The starting design is a nanobody against the mRNA interferase HigB, and it rests against the target almost entirely through its CDR3 loop. All structures here, and every gain, loss or lack of change, are computed estimates rather than measurements.

HigB sequence: MRVISKKALLDFIKRHPGARSALLTWYSLAQACLAYGYNDLKQTFAGVDYVPPQYTVFDVGGNRFRIVAAIHYNRQSIFVRHVMTHAEYDLWTRKNLNS

Starting nanobody: DVQLVESGGGLVQAGGSLRVSCAASGRTDRILAMGWFRQAPGKEREFVAAIRWRSGSTYYADSVKGRFTISRDSAKNTVYLQMNSLKPEDTAVYYCAADVVFESINLEYEDAYDYWGQGTQVTVSS

In silico complex, binder last:
């Protein structure tokens, strides 16, 4: 699938250099992945959750990091919305999903 | 982090040849691929050619295959586009682009590239 865009990943690595290897692996898998729905993603990604109505959340680097994406399966495109540490993601969910 | 500067554009008659260059500076150790795109007035920017930095593997748009050749000089961190048998429809601003850090499978897409040059004008007169 197309990953749109690499900027969020590059910016996160600048803030968190230890994320580089995990994000490189995720990017490679995401590009090679052919998925037509959430259940297809689970064949490629061990840590992935659907967060309705619009988010798919990837656990990356042994749960150290989260990628929040919007996926357009008909366009084979992954829109990266946020890249966060586990702690940042927990805070984000309280502010954005539980209000 | 990576700066790209195109040069070598100009005016040339149809059937002629022109070579454009793109010099990379800064964190050039991170470059995985370089590409050329072009934008004609009133049109969307389109893929022209790309080269993988380490392997030297090359990729071309169908409209330029057999006429254009992409090459690189790794010592100078420079990519070249040799344009032969030029046609008026090749008239465009030619942009250099670099793919860094995250290796992109599909080099024909603009979102594969992280850094862009300012462009160089190529004009082919009939």
């Amino acid at each position: 699938m197309r990953v749109i865009s690499k900027k969020a990943l590059l910016d996160f690595i600048k803030r968190h250099p230890g994320a580089r290897s995990a994000l490189l692996t995720w990017y490679s898998l995401a590009q090679a992945c052919l998925a037509y729905g959430y259940n297809d993603l689970k064949q490629t990604f061990a840590g992935v959750d659907y967060v309705p109505p619009q988010y798919t959340v990837f656990d990356v680097g042994g749960n150290r990091f989260r990628i929040v994406a919007a996926i357009h399966y008909n366009r084979q495109s992954i829109f990266v919305r946020h890249v966060m540490t586990h702690a940042e993601y927990d805070l984000w969910t309280r502010k954005n999903l539980n209000s | 982090d990576v700066q790209l500067v195109e040069s070598g554009g100009g005016l040339v008659q149809a059937g002629g040849s022109l070579r454009v260059s793109c010099a990379a500076s800064g964190r050039t150790d991170r470059i995985l691929a370089m590409g050329w795109f072009r934008q004609a007035p009133g049109k969307e920017r389109e893929f022209v050619a790309a080269i993988r930095w380490r392997s030297g593997s090359t990729y071309y748009a169908d409209s330029v295959k057999g006429r254009f050749t992409i090459s690189r000089d790794s010592a100078k961190n420079t990519v070249y586009l040799q344009m032969n048998s030029l046609k008026p429809e090749d008239t465009a601003v030619y942009y250099c682009a670099a793919d860094v850090v995250f290796e992109s499978i599909n080099l024909e897409y603009e979102d594969a590239y992280d850094y862009w040059g300012q462009g160089t004008q190529v004009t082919v007169s009939s």

Numbering runs sequentially along each chain, not by an antibody scheme. The binder's Phe102 sits among helical residues of HigB, with Val101 beside it on the target's Leu10. Around them, the binder's Asp99 and Asp114 form salt bridges with the target's Lys6, Asp111 with its Arg2, and framework Asp1 with its Lys14. Each round is compared with the parent sequence, the best design up to that point.

## Round 1: R30D + Y109G

The binder's Arg30, in CDR1, lies near the like-charged Arg20 of HigB, while Tyr109, in CDR3, leans on the target's Arg2. With both replaced, the design ranks lower and is set aside. It has no reliable placement on the target. Losing the ring may outweigh any relief of repulsion, but the two substitutions cannot be separated.

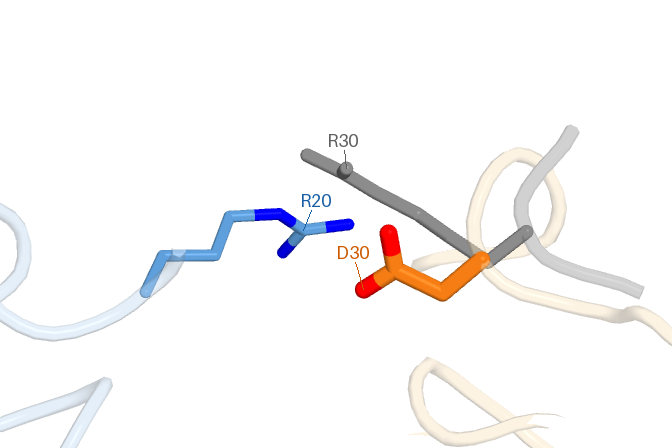
R30D beside HigB Arg20, with the old side chain in gray, the new one in orange and the target in blue. The close-ups each come from a single predicted structure, whose polar contacts are dashed; the discussion ignores those that don't recur across predictions.

## Round 2: S104Y

Ser104 of CDR3 hydrogen bonds to the target's Lys6 and Tyr27. Tyrosine in its place is expected to hurt badly, and the parent stays. No dependable binding geometry emerges, perhaps because so large a ring cannot fit where serine did.

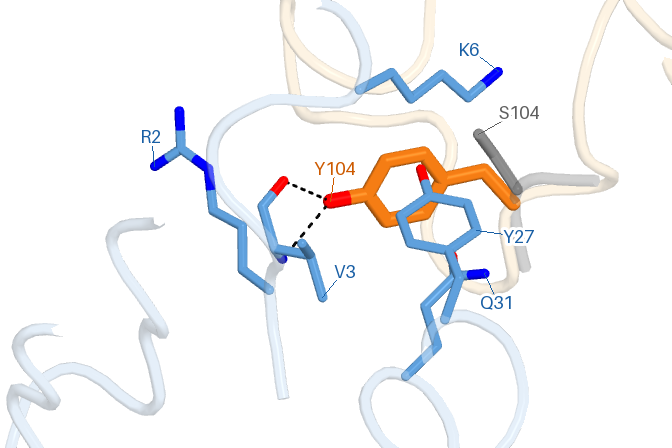
S104Y with HigB Arg2, Val3, Lys6, Tyr27 and Gln31.

## Round 3: D111F

This substitution replaces the CDR3 aspartate that forms a salt bridge with Arg2, on a strand of HigB. The modelled interface deteriorates sharply, so Asp111 is kept. The variant's position is uncertain, but a neutral ring probably cannot make up for the lost charge pair.

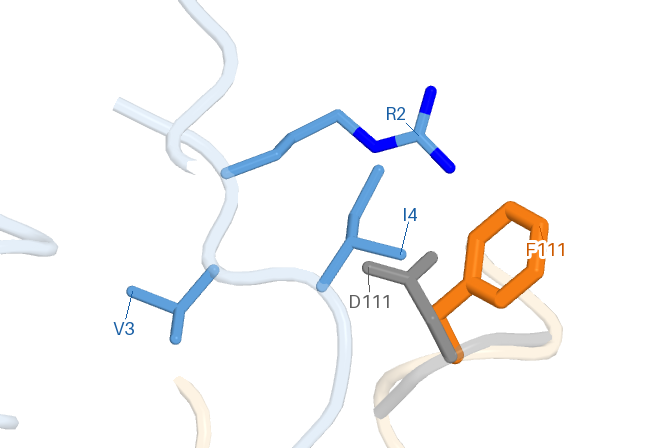
D111F, laid onto the earlier design's pose, with HigB Arg2, Val3 and Ile4.

## Round 4: V101L

The binder's Val101 touches Leu10 on a HigB helix. Leucine underperforms in silico and is dropped. The complex is too uncertain to read contacts from. Both residues are hydrophobic, so shape is the likelier cause: leucine is longer and branches farther from the backbone.

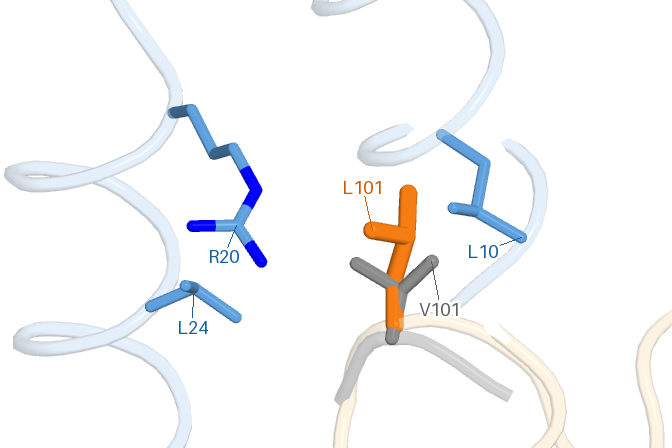
V101L with HigB Leu10, Arg20 and Leu24.

## Round 5: S104G

Glycine removes the side chain of Ser104, the binder's hydrogen-bonding partner for the target's Lys6 and Tyr27. Predicted binding is greatly reduced and the parent stands. The nanobody finds no well-defined seat. Glycine may leave a gap and also make the loop more flexible.

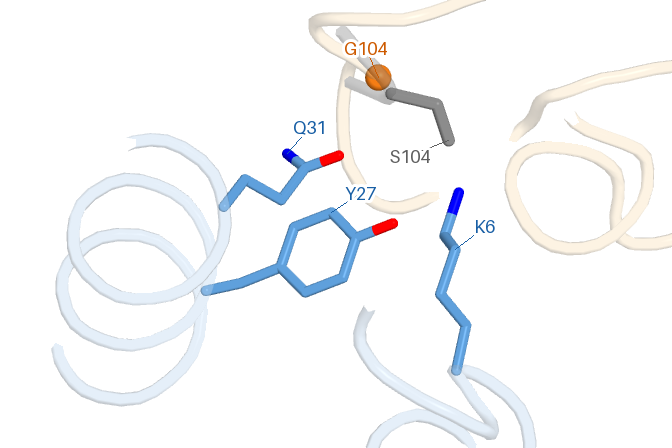
S104G with HigB Lys6, Tyr27 and Gln31.

## Round 6: F102I

In CDR3, Phe102 nestles among the target's Lys6, Leu9, Leu10, Ile13, Leu23, Leu24 and Tyr27, and its backbone hydrogen bonds to Lys6. The isoleucine variant ranks lower and is not kept. Its docking is unresolved. A smaller, branched side chain probably fills this mostly hydrophobic pocket less well than a flat ring.

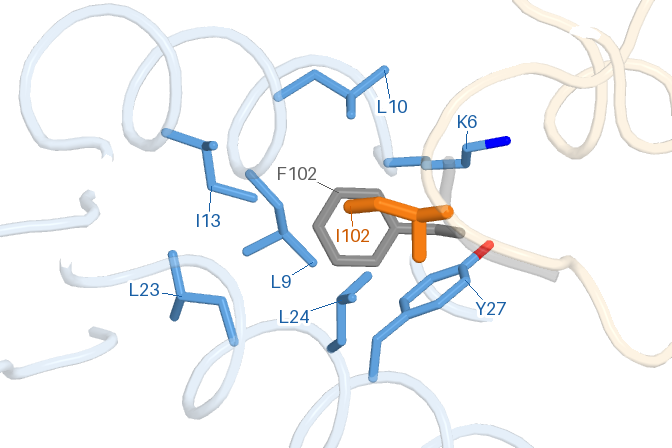
F102I among HigB Lys6, Leu9, Leu10, Ile13, Leu23, Leu24 and Tyr27.

## Round 7: S104G + I105N

Here the binder gives up both Ser104, bonded to the target's Lys6 and Tyr27, and Ile105, which lies against Gln31 and hydrogen bonds to it through the backbone. The pair underperforms by a wide margin and is discarded. No trustworthy complex results. S104G was already very costly alone, so this says little about asparagine at 105.

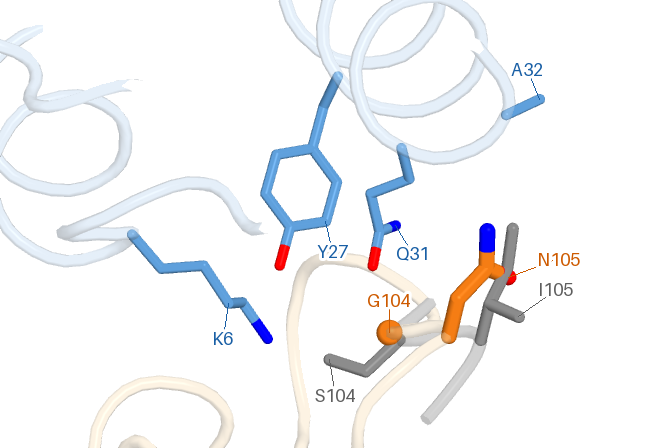
S104G + I105N with HigB Lys6, Tyr27, Gln31 and Ala32.

## Round 8: R30K + Y109A

Lysine keeps the positive charge of the binder's Arg30 near the target's Arg20, and alanine removes the Tyr109 ring from the target's Arg2. The modelled interface deteriorates severely, leaving the parent in place. The binding mode is unclear. Plausibly a useful contact is lost while the repulsion remains, though neither substitution is isolated.

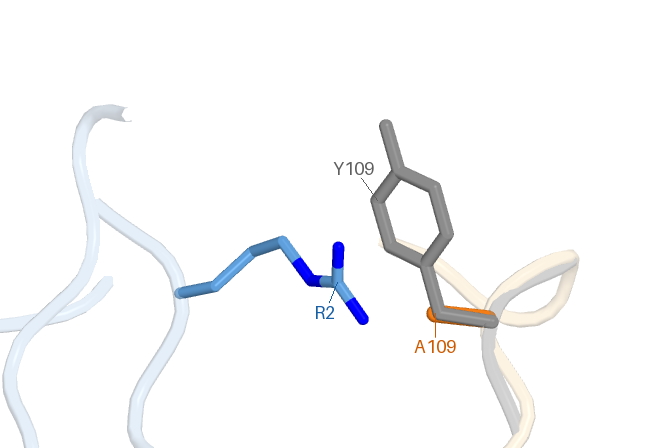
Y109A, laid onto the earlier design's pose, with HigB Arg2.

## Round 9: Y109R

This time the binder's Tyr109, resting on the target's Arg2, is the only residue changed. Arginine ranks far lower and is not adopted. The model gives no firm placement, but a positive side chain facing another arginine is a likely source of repulsion.

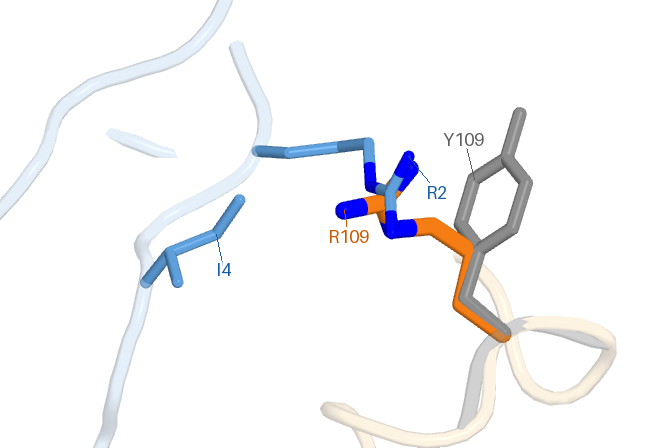
Y109R, laid onto the earlier design's pose, with HigB Arg2 and Ile4.

## Round 10: R30Q

Glutamine replaces the CDR1 arginine that sits near the target's Arg20. Predicted binding is improved, and the R30Q design becomes the parent sequence. Gln30 makes no lasting contact with HigB, so the benefit probably comes from removing an unfavorable charge. The earlier substitutions at 30 both came with the loss of the ring at 109, which could have masked their own effects.

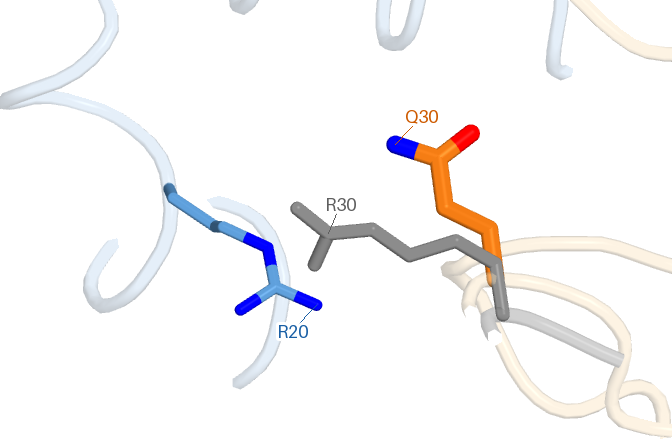
R30Q beside HigB Arg20.

## Round 11: F102Y + I105R

The binder's Phe102 occupies the hydrophobic pocket, and its Ile105 lies against the target's Gln31. Together these substitutions are expected to hurt considerably, and neither is carried forward. The variant cannot be placed with confidence. A hydroxyl in the pocket or an added positive charge near a basic surface could each be responsible.

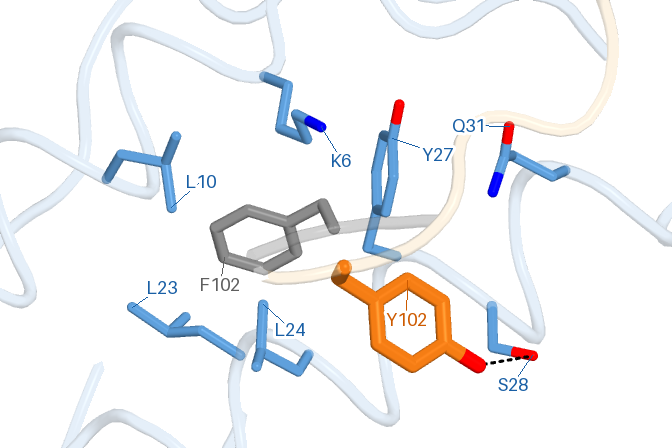
F102Y with HigB Lys6, Leu10, Leu23, Leu24, Tyr27, Ser28 and Gln31.

## Round 12: V101L

Leucine again replaces the binder's Val101 against the target's Leu10, now in a parent carrying Gln30. Predicted binding is much reduced, so valine stays. Once more there is no credible geometry to inspect. A loss in both backgrounds suggests that this spot suits the more compact side chain.

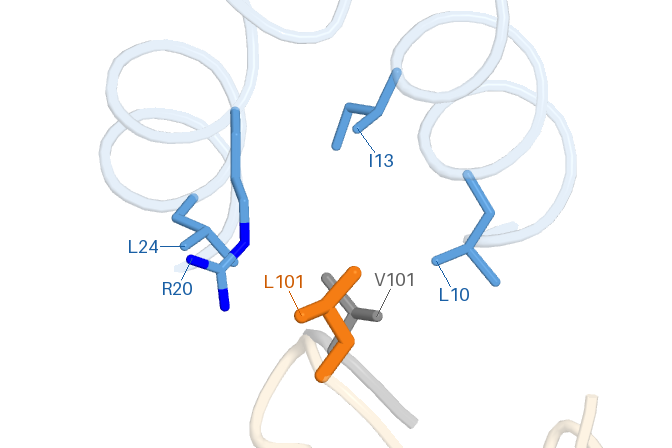
V101L with HigB Leu10, Ile13, Arg20 and Leu24.

## Round 13: S104V

Valine takes the place of the binder's Ser104, whose hydrogen bonds go to the target's Lys6 and Tyr27. The design outperforms its parent in silico and replaces it, carrying R30Q + S104V.

Val104 lies against Lys6 without those hydrogen bonds, and the backbone bond from the binder's Phe102 to Lys6 also disappears. Lysine has a long hydrocarbon stem, and a snug nonpolar contact with it may be worth more than the lost bonds. Size would also explain the earlier results here, with glycine too small and tyrosine too large.

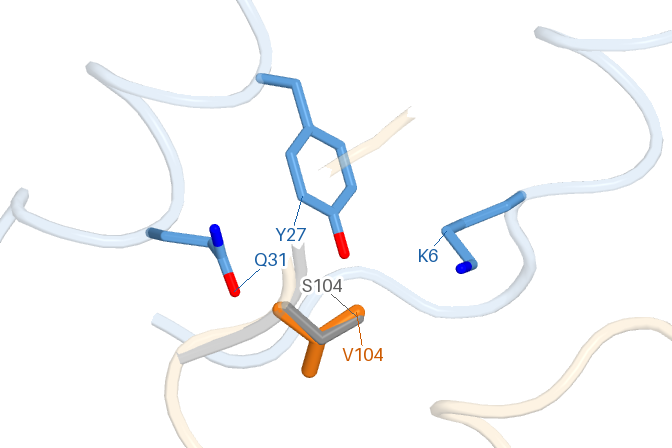
S104V with HigB Lys6, Tyr27 and Gln31.

## Round 14: Y109R

The binder's Tyr109, still against the target's Arg2, is changed to arginine in the new parent. The modelled interface deteriorates markedly and tyrosine is retained. This time the contacts can be read: Arg109 touches Arg2, bringing like charges together, which supports repulsion as the cause. The binder's Phe102 regains its backbone bond to Lys6, evidently without compensating.

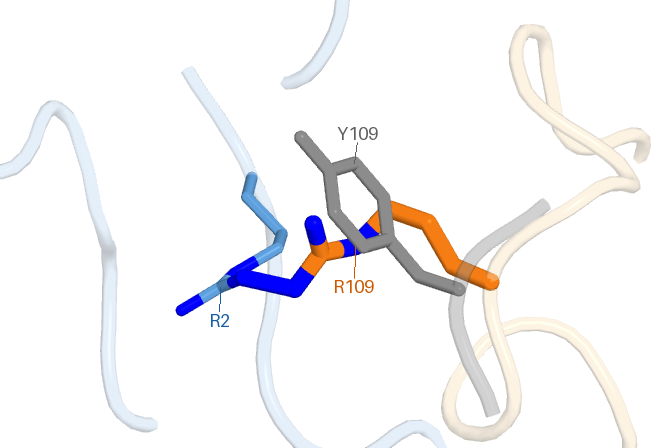
Y109R beside HigB Arg2.

## Round 15: Y109W

Tryptophan offers a larger ring where the binder's Tyr109 meets the target's Arg2. Predicted binding is essentially unchanged, and the parent stays as it is. Trp109 rests on Arg2 as tyrosine did. Aromatic faces pair well with arginine's flat, charged end, and either ring seems to serve.

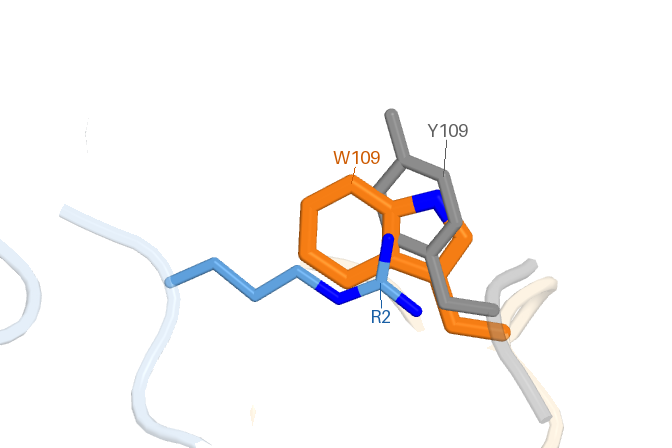
Y109W beside HigB Arg2.

## Round 16: V104N

Asparagine puts a polar group where the binder's Val104 touches the target's Lys6. It is expected to hurt, so Val104 remains. Asn104 hydrogen bonds to the target's Tyr27, and the Phe102 backbone bond to Lys6 returns, but valine's contact with Lys6 is gone. As in round 13, nonpolar fit appears to matter more here than hydrogen bonding.

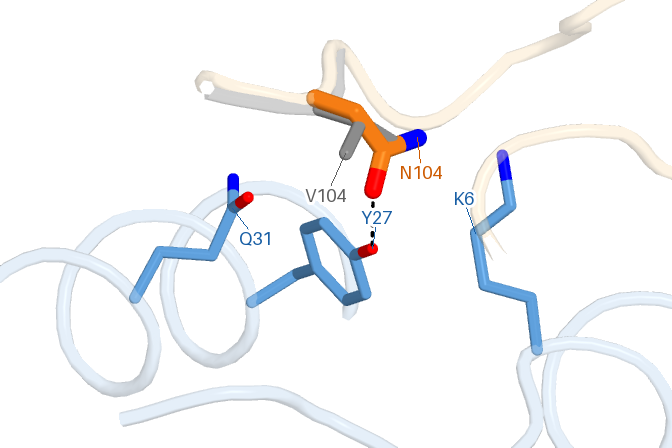
V104N with HigB Lys6, Tyr27 and Gln31.

## Round 17: D114E

Asp114 in CDR3 forms a salt bridge with the target's Lys6 and touches its Leu10. The longer glutamate ranks lower and is left behind. Glu114 keeps both interactions and also presses against Lys6, while the Phe102 backbone bond reappears. These contacts do not explain the loss, though the longer, more flexible side chain may cost more to hold in place.

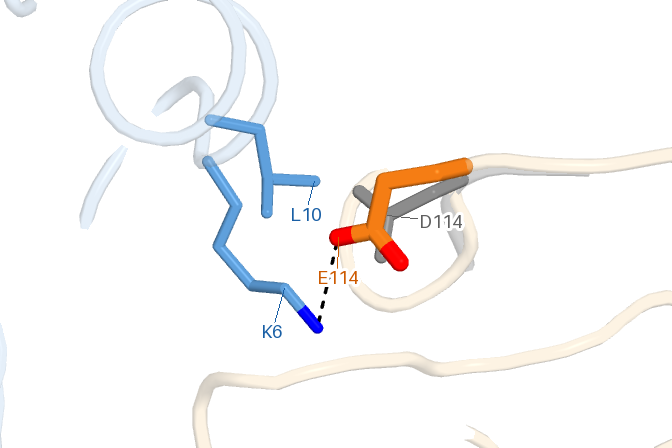
D114E with HigB Lys6 and Leu10.

## Round 18: E103N + Y109F

Glu103 in CDR3 reaches the target's Gln31 through a backbone hydrogen bond, and Tyr109 lies on the target's Arg2. The double variant ranks about level with the parent, which is retained. Asn103 keeps the backbone bond and Phe109 keeps the ring contact. Unless the two effects cancel, neither the charge at 103 nor the hydroxyl at 109 contributes much.

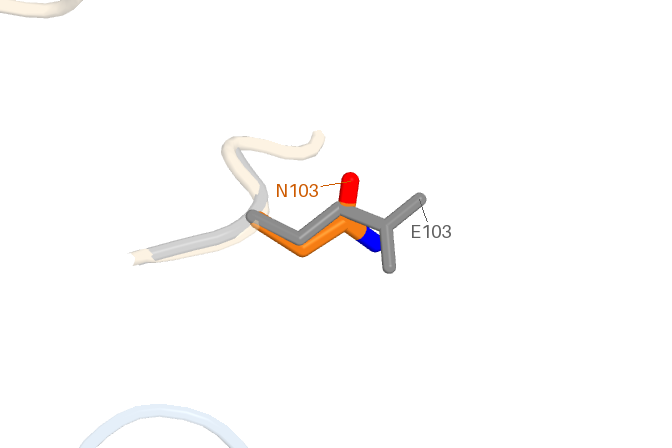
E103N, with no HigB residue near enough to be drawn.

## Round 19: E103Y + Y109W

The same binder positions change, with tyrosine for the Glu103 whose backbone bonds to the target's Gln31, and tryptophan for the Tyr109 on its Arg2. The modelled interface improves, and both substitutions are carried forward.

Tyr103 keeps the backbone bond and Trp109 stays on Arg2. Y109W alone was neutral in this parent, which points to E103Y, either by itself or in concert with the tryptophan. The tyrosine makes no new contact with HigB, so the reason for the gain remains open.

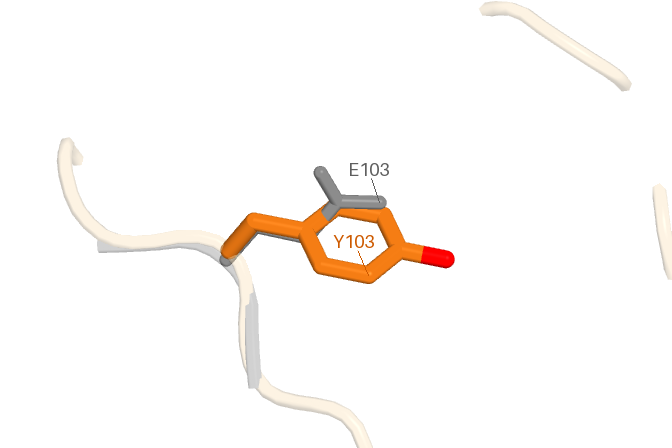
E103Y, with no HigB residue near enough to be drawn.

## The resulting design

The best design overall carries R30Q + E103Y + S104V + Y109W. It ranks far higher than the start, and its interface is predicted with confidence. The original salt bridges remain, and the binder's Val100 now joins Val101 against the target's Leu10.

Final nanobody: DVQLVESGGGLVQAGGSLRVSCAASGRTDQILAMGWFRQAPGKEREFVAAIRWRSGSTYYADSVKGRFTISRDSAKNTVYLQMNSLKPEDTAVYYCAADVVFYVINLEWEDAYDYWGQGTQVTVSS

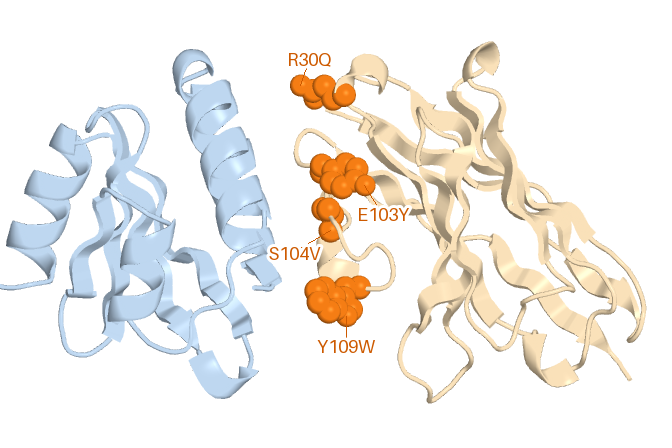
The whole final complex, with HigB in pale blue, the nanobody in pale orange and the side chains that differ from the start as orange spheres.

## What the predictions favor for HigB

The predictions favor a CDR3 that fills the target's hydrophobic pocket and meets the positive charges around it. Phenylalanine at binder position 102 is the center, surrounded by the target's Leu9, Leu10, Ile13, Leu23, Leu24 and Tyr27, and isoleucine is a poorer substitute. Compact valines suit position 101, against the target's Leu10, and position 104, against its Lys6. Leucine is disfavored at 101, and glycine, tyrosine and asparagine at 104, where even serine trails valine.

Toward the target's Arg2, the preferred arrangement is aspartate at binder position 111 and an aromatic ring at 109, with tyrosine and tryptophan about equal. Toward its Lys6, aspartate at 114 does better than glutamate. The binder's Asp99 and Asp1 also pair with lysines, and its Ala112 backbone bonds to Lys6, but none of these is varied. Positions 103 and 105 hold the target's Gln31 through backbone hydrogen bonds. Tyrosine is favored at 103, at least alongside Trp109, while Ile105 is never changed alone.

The main thing to avoid is positive charge facing the target's arginines: neutral glutamine is preferred to arginine at binder position 30, and arginine at 109 is predicted to be very costly. An extra hydrogen bond is also not enough to justify a substitution, since several variants gain one and still rank lower.